# Substitutions in an antibody Fv against the rice Argonaute 3 PAZ domain

The starting design was an antibody Fv modelled against the PAZ domain of protein argonaute 3 from Oryza sativa subsp. japonica. Every structure and binding outcome here was computed rather than measured. Numbering is sequential along each chain.

Target: SVLDLVKTMKFMEYPLLEDQLKKLNNALKGLCVTVSHRKTEEKYTVKGLTDKPADQITFKDSKSGQTTKLIEYYKETYKKEIEHPMLPCLDLSKSKSKQNYVPIEFCNIPE

Starting design: VH: EVQLVQSGAEVKKPGSSVKVSCKASGGKLKNYYISWVRQAPGQGLEWMGGISLFYDITNYAQKFQGRVTITADESTSTAYMELSSLRSEDTAVYYCARRALFSREDSESWGQGTLVTVSS VL: NFMLTQPHSVSESPGKTVTISCTRSSGSIGKYAVYWYQQRPGSAPTTVIYRNNKRPSGVPDRFSGSIDSSSNSASLTISGLKTEDEADYYCQSFDPSRQIYVFGGGTKLTVL

Predicted starting complex, target first:
């Protein structure tokens, strides 16, 4: 899984410095991944890591216009509790108009 | 808003051990690096060691190597620091502190401190 | 191993500016994050500067941090000193060779 790959990239200082975050981002950028929280075999290209951890990401719900927390969206929509909320998400967006941020723990590298 | 609540003060005899606990009120413990810091009366802050459950690593300052053991239990959201072979010089307030592993924003919290008195 | 050296004490009048230095004895000060902590008597330390020059929410903007590569030091600057700023101040940085954190010796700030 992508989570296992992230765990192999041990850094020396905590929290990670900007240079270390850039190294992590570069290692993940361009990977082809599948997601486990949806019933799809669709493959996505990793654009990078989000700037904020999963528990600090919000977006506007297009139907209600209200600001929604990503962790609450996953709990309500997919019935999934995020185990690692302080990790950034992967940006799996196909375009700027189709934002798609997925917690790393739901991302897998296909065989 | 996150609180780290430490166990109560302890009085110990030389040669014994003490185990101080640090319970977090929020967040998964595995998302943080947990440090232990002590302060003897009238003295400065002294970093003792730390742990990351995510990376499965534990680090100790050389001064405490062999006498300190730092552990954590995700299921109870509690970190522990055990100091053995206690001496009078180990009389101090012991603090836990934590930082998120992957945050660009301030994420640091400190416990209230635990006074450990080592006397005969 | 390296040391972080701070002056033992500094004092200054209300309304003035004080700078507390933190000099790293080996390795580059700018390569690893510097944190600054304020500790009032009887209390746990609180972060006033993280990652060299950033302020946590609630810390007044009169607190600032900086790095000077030429002297291999970090500085905490407190402008517009108030009597409530009287406290002990500690810097902290990382030792990559031992994978540990190191505190400076601390500086007692007196506001007269």
């Amino acid at each position: 899984s992508v989570l296992d790959l992230v765990k192999t990239m041990k850094f020396m200082e905590y929290p990670l410095l900007e240079d270390q975050l850039k190294k992590l981002n570069n290692a993940l950028k361009g990977l082809c991944v599948t997601v486990s929280h949806r019933k799809t075999e669709e493959k996505y290209t990793v654009k990078g890591l989000t700037d904020k951890p999963a528990d600090q990401i919000t977006f506007k719900d297009s139907k209600s216009g209200q600001t929604t927390k990503l962790i609450e969206y996953y709990k309500e929509t997919y019935k999934k509790e995020i185990e690692h909320p302080m990790l950034p998400c992967l940006d799996l967006s196909k375009s700027k108009s189709k934002q798609n941020y997925v917690p790393i723990e739901f991302c897998n590298i296909p065989e | 808003e996150v609180q780290l609540v430490q166990s109560g003060a302890e009085v110990k005899k030389p040669g014994s051990s003490v185990k101080v606990s640090c319970k977090a009120s929020g967040g998964k413990l595995k998302n943080y690096y947990i440090s232990w810091v002590r302060q003897a009366p009238g003295q400065g802050l002294e970093w003792m060691g730390g742990i990351s459950l995510f990376y499965d690593i534990t680090n100790y300052a050389q001064k405490f190597q062999g006498r300190v053991t730092i552990t954590a239990d995700e299921s109870t959201s509690t970190a522990y620091m055990e100091l053995s072979s206690l001496r009078s010089e180990d009389t101090a307030v012991y603090y836990c502190a934590r930082r998120a592993l992957f945050s660009r924003e301030d994420s640091e919290s400190w416990g209230q401190g635990t006074l450990v008195t080592v006397s005969s | 191993n390296f040391m972080l050296t701070q002056p033992h004490s500094v004092s200054e009048s209300p309304g003035k500016t004080v700078t507390i230095s933190c000099t790293r004895s080996s390795g580059s000060i700018g390569k690893y994050a510097v944190y600054w902590y304020q500790q009032r008597p009887g209390s746990a330390p609180t972060t006033v500067i993280y990652r060299n020059n950033k302020r946590p929410s609630g810390v007044p903007d009169r607190f600032s941090g900086s790095i000077d590569s030429s002297s291999n030091s970090a500085s905490l600057t407190i402008s517009g000193l108030k009597t409530e700023d009287e406290a002990d101040y500690y810097c902290q940085s990382f030792d990559p060779s031992r994978q540990i954190y190191v505190f400076g010796g601390g500086t007692k700030l007196t506001v007269l």

Heavy-chain Phe54 lay against target Leu3, Val6, Lys7, His84 and Leu87, while heavy-chain Lys28 and Lys30 formed salt bridges with target Glu83. Both chains gathered around the target loop from Lys10 to Pro15.

## Heavy-chain L101I + light-chain A33G + P96S

Heavy-chain Leu101 touched target Tyr14 and made a backbone hydrogen bond with target Leu16. Light-chain Ala33 hydrogen-bonded to target Glu13, and light-chain Pro96 touched target Met12. With these substitutions present, the predicted grip stayed about the same, and the start remained the baseline. The isoleucine kept the Tyr14 contact, but the other interactions faded. New contacts, including heavy-chain Tyr55 with target Phe11, may have compensated.

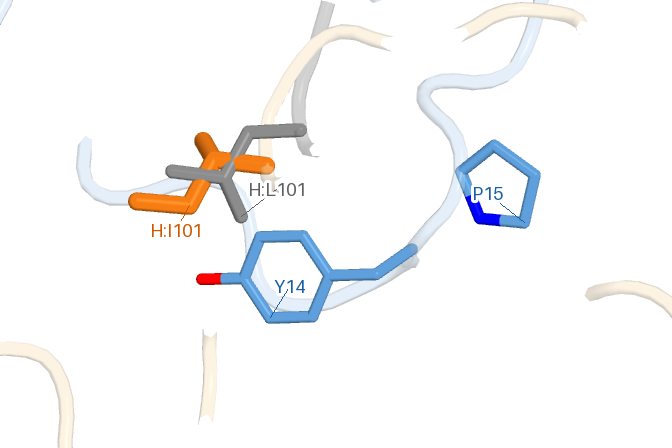
Heavy-chain L101I near target Tyr14 and Pro15, with the old side chain gray, the new one orange and target residues blue. Throughout, dashed lines are the polar contacts of just the one model drawn; the text goes by what most predictions agree on, which may be fewer bonds.

## Heavy-chain Y33A + light-chain A33G + F94A + P96S

Heavy-chain Tyr33 touched target Tyr14, while the light-chain residues engaged target Met12 and Glu13. Of the two designs, the better predicted binder was the baseline. The variant had no reliable pose, perhaps because removing two aromatic rings left the target loop poorly supported.

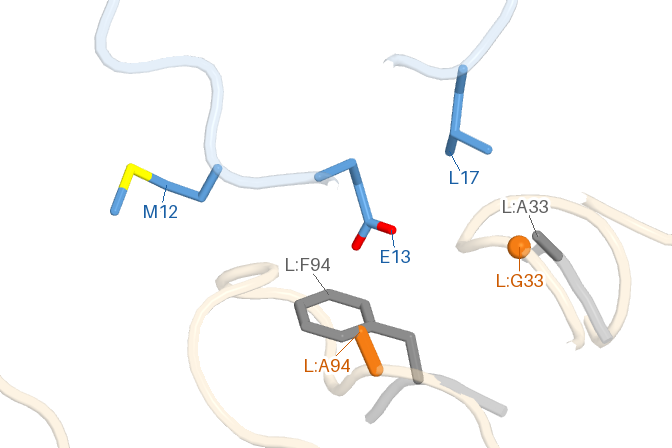
Light-chain F94A + A33G near target Met12, Glu13 and Leu17.

## Heavy-chain L101W + F102W + light-chain A33F

Heavy-chain Leu101 and Phe102 contacted target Tyr14, Leu16 and Leu87, and light-chain Ala33 bonded to target Glu13. Computationally, the variant bound far less favorably than the baseline. No dependable pose emerged, and three enlarged side chains may have crowded the interface.

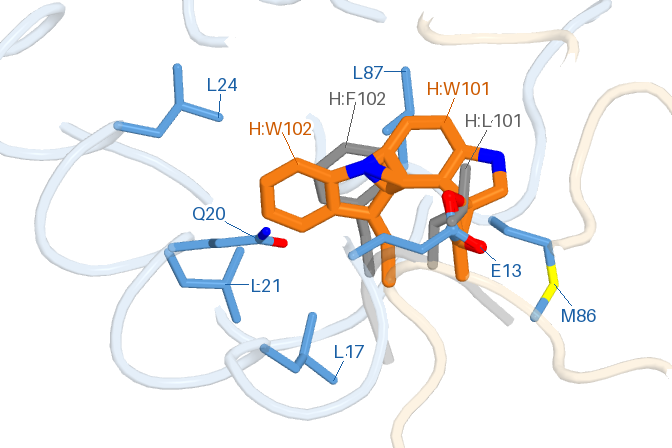
Heavy-chain L101W + F102W near target Leu17, Leu21, Leu24, Met86 and Leu87.

## Heavy-chain F54Q + light-chain Y32F + R51F + F94V

Heavy-chain Phe54 covered the patch around target Val6. Light-chain Tyr32 and Phe94 touched target Glu13, and light-chain Arg51 bonded to the target Leu16 backbone. Given these substitutions, the hold was predicted to loosen greatly. The pose was uncertain, but a polar amide plausibly suited the largely hydrophobic patch poorly.

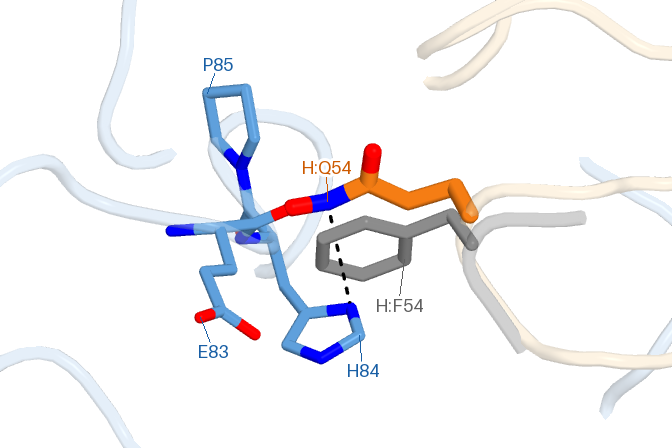
Heavy-chain F54Q near target Glu83, His84 and Pro85, with the old binder overlaid on the new pose.

## Heavy-chain Y33I + F54Q + R99K + light-chain K31N

Besides heavy-chain Phe54, this variant replaced heavy-chain Tyr33 and Arg99, which engaged target Tyr14, and light-chain Lys31, which grazed target Leu17. Between variant and baseline, the prediction favored the baseline. Without a trustworthy pose, the missing phenylalanine ring was only one suspect.

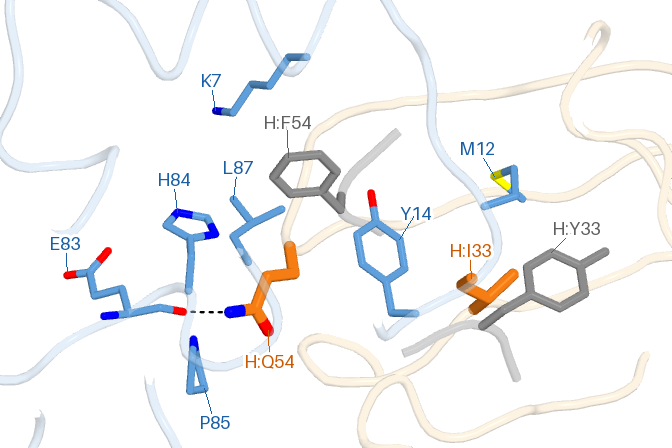
Heavy-chain F54Q + Y33I near target Lys7, Tyr14, His84 and Leu87.

## Heavy-chain L101I + light-chain A33G

Heavy-chain Leu101 and light-chain Ala33 hydrogen-bonded to target Leu16 and Glu13, respectively. In the model, the variant bound comparably to the baseline and was set aside. Both bonds survived, presumably because they used the binder's backbone.

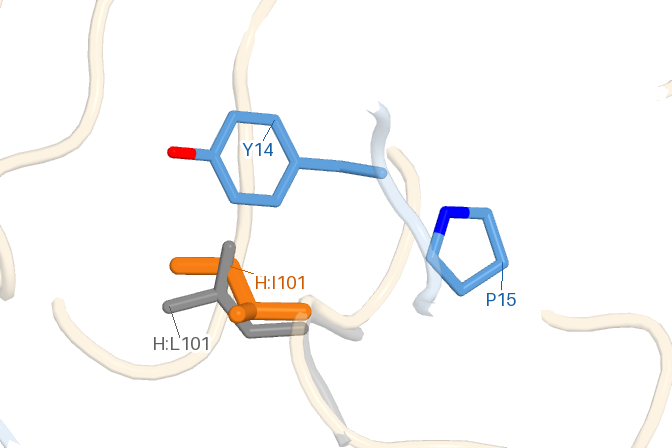
Heavy-chain L101I beside target Tyr14 and Pro15.

## Heavy-chain K30S + N31D + L101Y + light-chain F94A

Heavy-chain Lys30 and Asn31 engaged target Glu83, His84 and Met86, while the other two residues met the loop around target Glu13. With these replaced, the predicted hold was little changed, and the baseline stood. In a shifted pose, the aspartate hydrogen-bonded to target His84 and the Met86 backbone, possibly offsetting lost salt bridges to target Glu83.

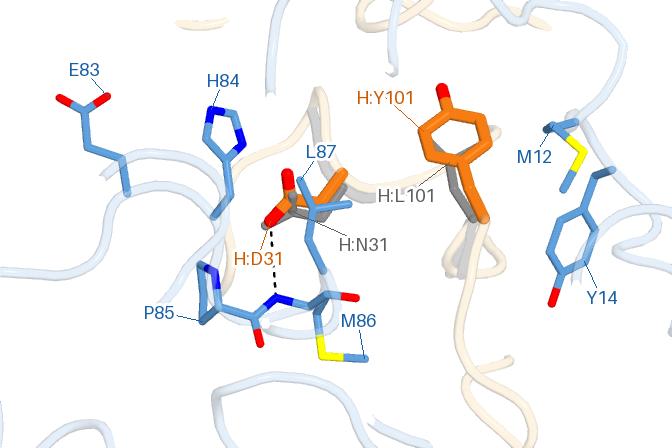
Heavy-chain N31D + L101Y near target Tyr14, His84 and Met86.

## Heavy-chain I57T + L101I + light-chain F94A + P96S

Heavy-chain Ile57 and Leu101 touched target Tyr14, and light-chain Phe94 and Pro96 touched target Met12. Of the two designs, the better predicted binder was the variant, which became the baseline. The threonine now met target Lys10, and heavy-chain Phe102 reached target Phe11. Smaller side chains may have let neighbors settle, although no single substitution could be credited.

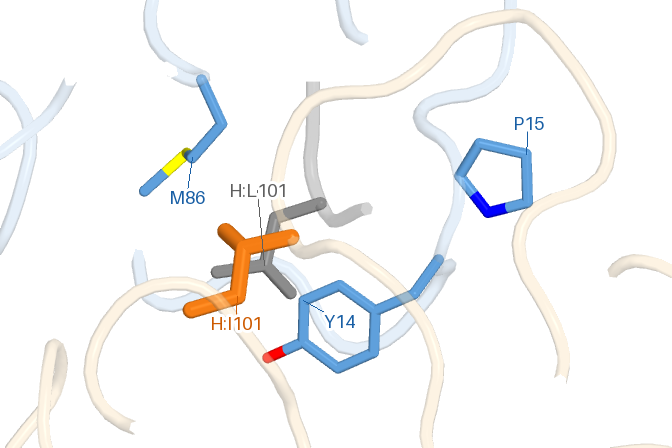
Heavy-chain L101I near target Tyr14, Pro15 and Met86.

## Heavy-chain K28H + light-chain Y35V

Heavy-chain Lys28 paired with target Glu83, while light-chain Tyr35 bonded to the target Tyr14 backbone and touched target Pro15. Computationally, the variant bound much less favorably than the baseline, with no reliable pose. Histidine is mostly neutral and valine lacks a hydroxyl, so either polar interaction could have failed.

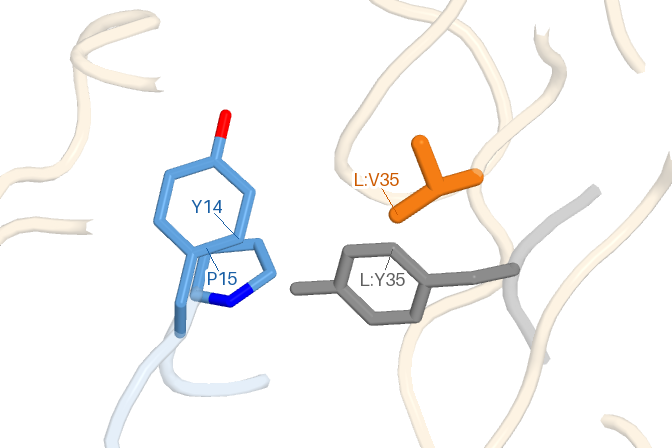
Light-chain Y35V near target Tyr14 and Pro15.

## Heavy-chain Y33A + T58I + light-chain A33G

Heavy-chain Tyr33 touched target Tyr14, heavy-chain Thr58 had no lasting contact, and light-chain Ala33 bonded to target Glu13. With these substitutions, the predicted grip held about level, leaving the baseline unchanged. The new alanine still reached Tyr14, suggesting that the binder's ring was dispensable.

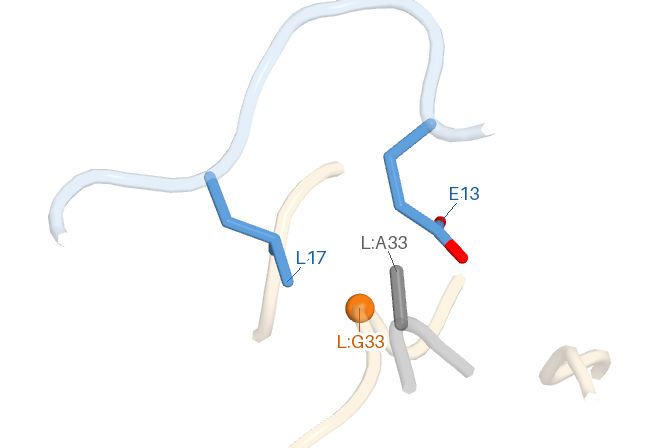
Light-chain A33G near target Glu13 and Leu17.

## Heavy-chain N31T + F54E + Y55Q + light-chain Y101I

Heavy-chain Asn31 touched target Met86, heavy-chain Phe54 covered the patch around target Val6, and heavy-chain Tyr55 lay against target Lys7 and Lys10. Light-chain Tyr101 touched target Met12 and bonded to its backbone. Of variant and baseline, the better predicted binder was the baseline, by a wide margin. The variant could not be placed with confidence. Losing three aromatic rings and bringing a charge to a largely hydrophobic patch may both have contributed.

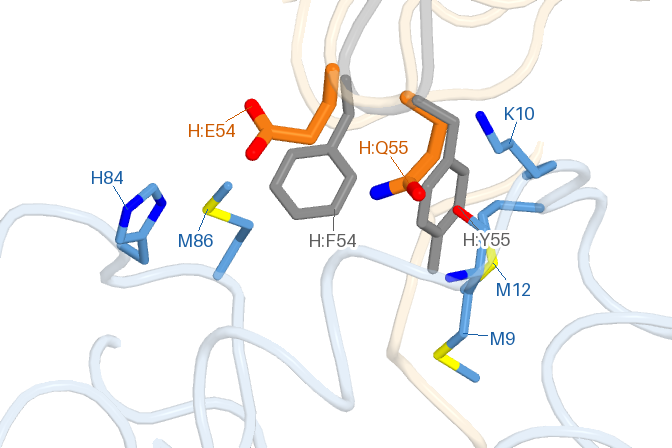
Heavy-chain F54E + Y55Q near target Met9, Lys10, Met12, His84 and Met86, with the old binder overlaid on the new pose.

## Heavy-chain K30S + I101T

Heavy-chain Lys30 paired with target Glu83, and heavy-chain Ile101 touched target Tyr14. Computationally, the variant bound comparably to the baseline and was not carried forward. Threonine preserved the Tyr14 contact. Serine lost the salt bridge, perhaps balanced by one regained between heavy-chain Arg104 and target Asp51.

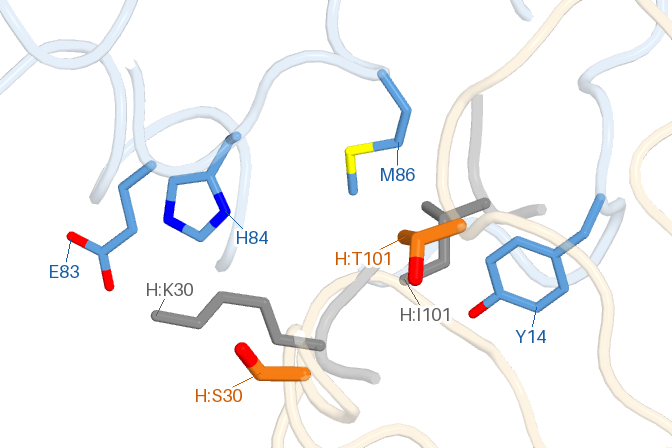
Heavy-chain I101T + K30S near target Tyr14, Glu83, His84 and Met86.

## Light-chain G30S + A33G

Light-chain Gly30 had no persistent contact, while light-chain Ala33 bonded to target Glu13. Provided these substitutions were present, the hold was predicted to tighten, and the variant became the baseline. The backbone bond persisted and no contacts were gained, so the contacts did not explain the improvement.

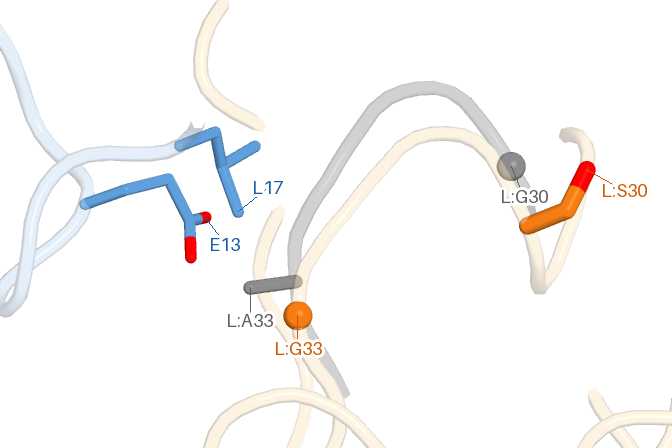
Light-chain A33G + G30S near target Glu13 and Leu17.

## Heavy-chain K30S + Y33A + D106N

Heavy-chain Lys30, Tyr33 and Asp106 contacted target Glu83, Tyr14 and, faintly, Pro15, respectively. Of the two designs, the better predicted binder was the variant, which replaced the baseline. The pose shifted, losing contacts with target Tyr14 while heavy-chain Arg104 gained packing against target Leu17 and Pro53. Shorter side chains may have permitted this reseating.

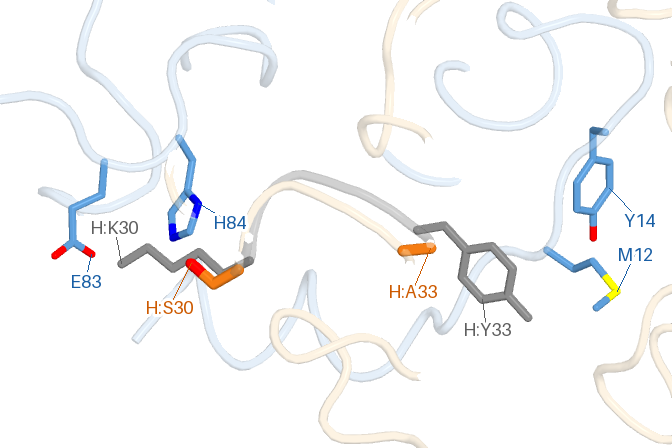
Heavy-chain K30S + Y33A near target Met12, Tyr14, Glu83 and His84.

## Heavy-chain T57I + I101L + light-chain G33A

This variant restored three starting residues. Heavy-chain Thr57 had touched target Lys10, heavy-chain Ile101 had met target Met86, and light-chain Gly33 had grazed target Tyr14 and Pro15. In the model, the variant bound far less favorably than the baseline. The pose moved, and packing against target Met86 by heavy-chain position 101, Leu87 by heavy-chain Phe54 and Leu24 by heavy-chain Phe102 disappeared. These hydrophobic losses probably outweighed the recovered bond to target Glu13.

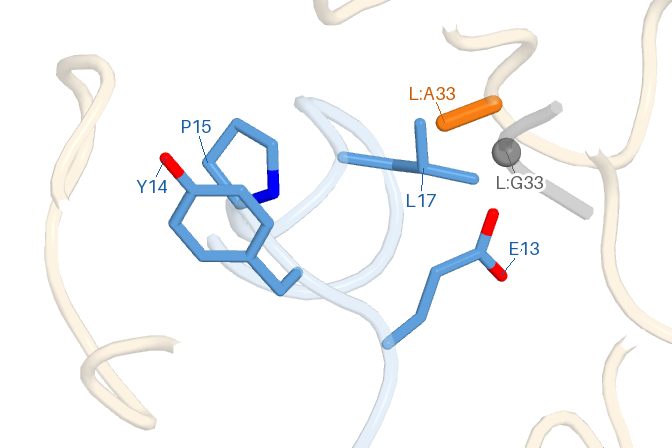
Light-chain G33A near target Glu13, Tyr14, Pro15 and Leu17.

## Heavy-chain Y55F + I101Y + light-chain S30G + Q99K

Heavy-chain Tyr55 touched target Lys7, Lys10 and Phe11, and heavy-chain Ile101 touched target Met86. Light-chain Gln99 met target Met12, while light-chain Ser30 had no regular partner. With these substitutions present, the predicted hold loosened sharply. Both new rings reached target Tyr14 in a shifted pose, but heavy-chain contacts with target Glu83 and Leu17 were lost. The added contacts may have come at the price of poorer seating.

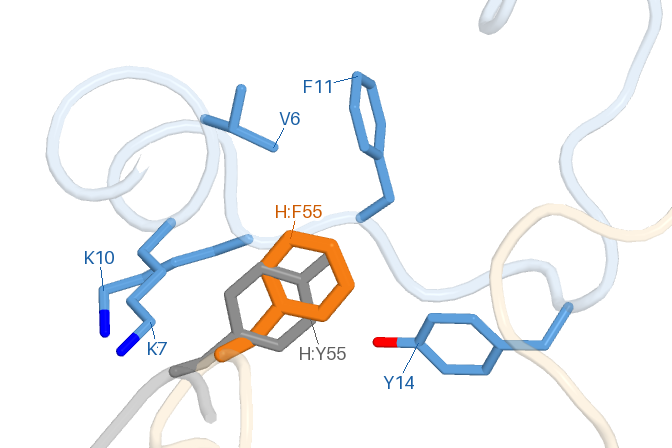
Heavy-chain Y55F near target Val6, Lys7, Lys10, Phe11 and Tyr14.

## Heavy-chain F54E + S103M + light-chain R51K + N52M

Heavy-chain Phe54 still covered the patch around target Val6. Heavy-chain Ser103 grazed target Leu17, light-chain Arg51 lay against it, and light-chain Asn52 had no lasting contact. Of the two designs, the baseline was predicted to bind far better. No reliable pose emerged; placing a charge against hydrophobic residues was a likely cost.

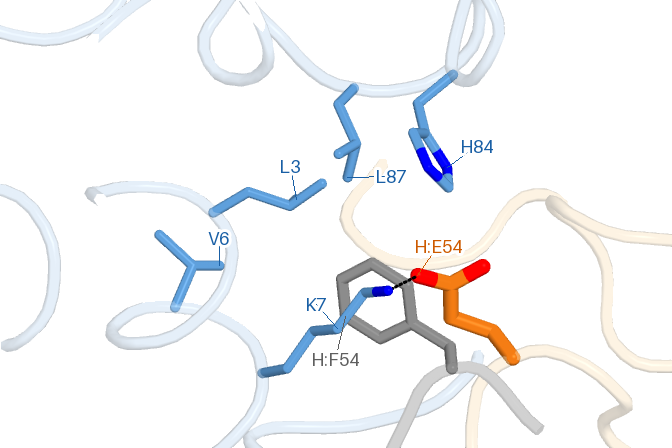
Heavy-chain F54E near target Leu3, Val6, Lys7, His84 and Leu87.

## The final design and what the target favored

The best design carried heavy-chain K30S + Y33A + I57T + L101I + D106N and light-chain G30S + A33G + F94A + P96S. It was predicted to bind far better than the start, with moderate confidence in its interface.

Final design: VH: EVQLVQSGAEVKKPGSSVKVSCKASGGKLSNYAISWVRQAPGQGLEWMGGISLFYDTTNYAQKFQGRVTITADESTSTAYMELSSLRSEDTAVYYCARRAIFSRENSESWGQGTLVTVSS VL: NFMLTQPHSVSESPGKTVTISCTRSSGSISKYGVYWYQQRPGSAPTTVIYRNNKRPSGVPDRFSGSIDSSSNSASLTISGLKTEDEADYYCQSADSSRQIYVFGGGTKLTVL

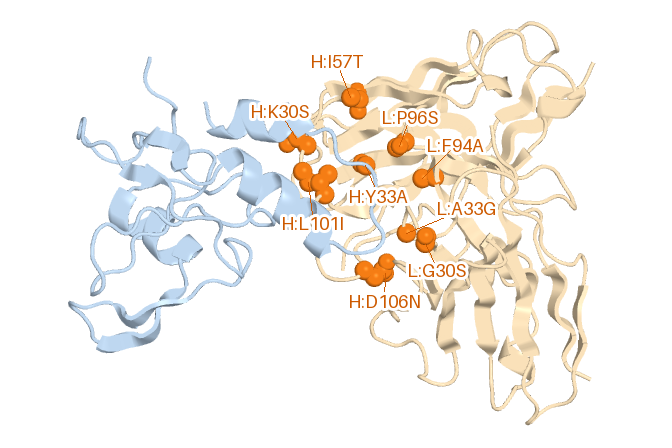
The final complex, with the target pale blue, the binder pale orange and side chains that differ from the start as orange spheres.

The predictions favored a hydrophobic center supplied by the heavy chain. Its aromatic Phe54 covered target Leu3, Val6 and Leu87, its Tyr55 met target Lys7, Lys10 and Phe11, and its Phe102 lay against target Phe11, Leu21, Leu24 and Leu87. Compact, branched side chains suited heavy-chain positions 57 and 101, with threonine at target Lys10 and isoleucine at target Met86.

Around this center, the models favored polar partners: heavy-chain Lys28 for target Glu83, heavy-chain Asn31 for target His84, heavy-chain Arg104 for the target Asp51 backbone and light-chain Tyr35 for target Glu13. Small residues at position 33 of both chains and light-chain position 94 suited the final combination, although they featured in a poorer variant of the starting design.

The predictions disfavored polar or charged replacements for heavy-chain Phe54, paired tryptophans at heavy-chain positions 101 and 102, and losing heavy-chain Lys28 together with light-chain Tyr35. Because every variant combined substitutions, each preference remained an inference.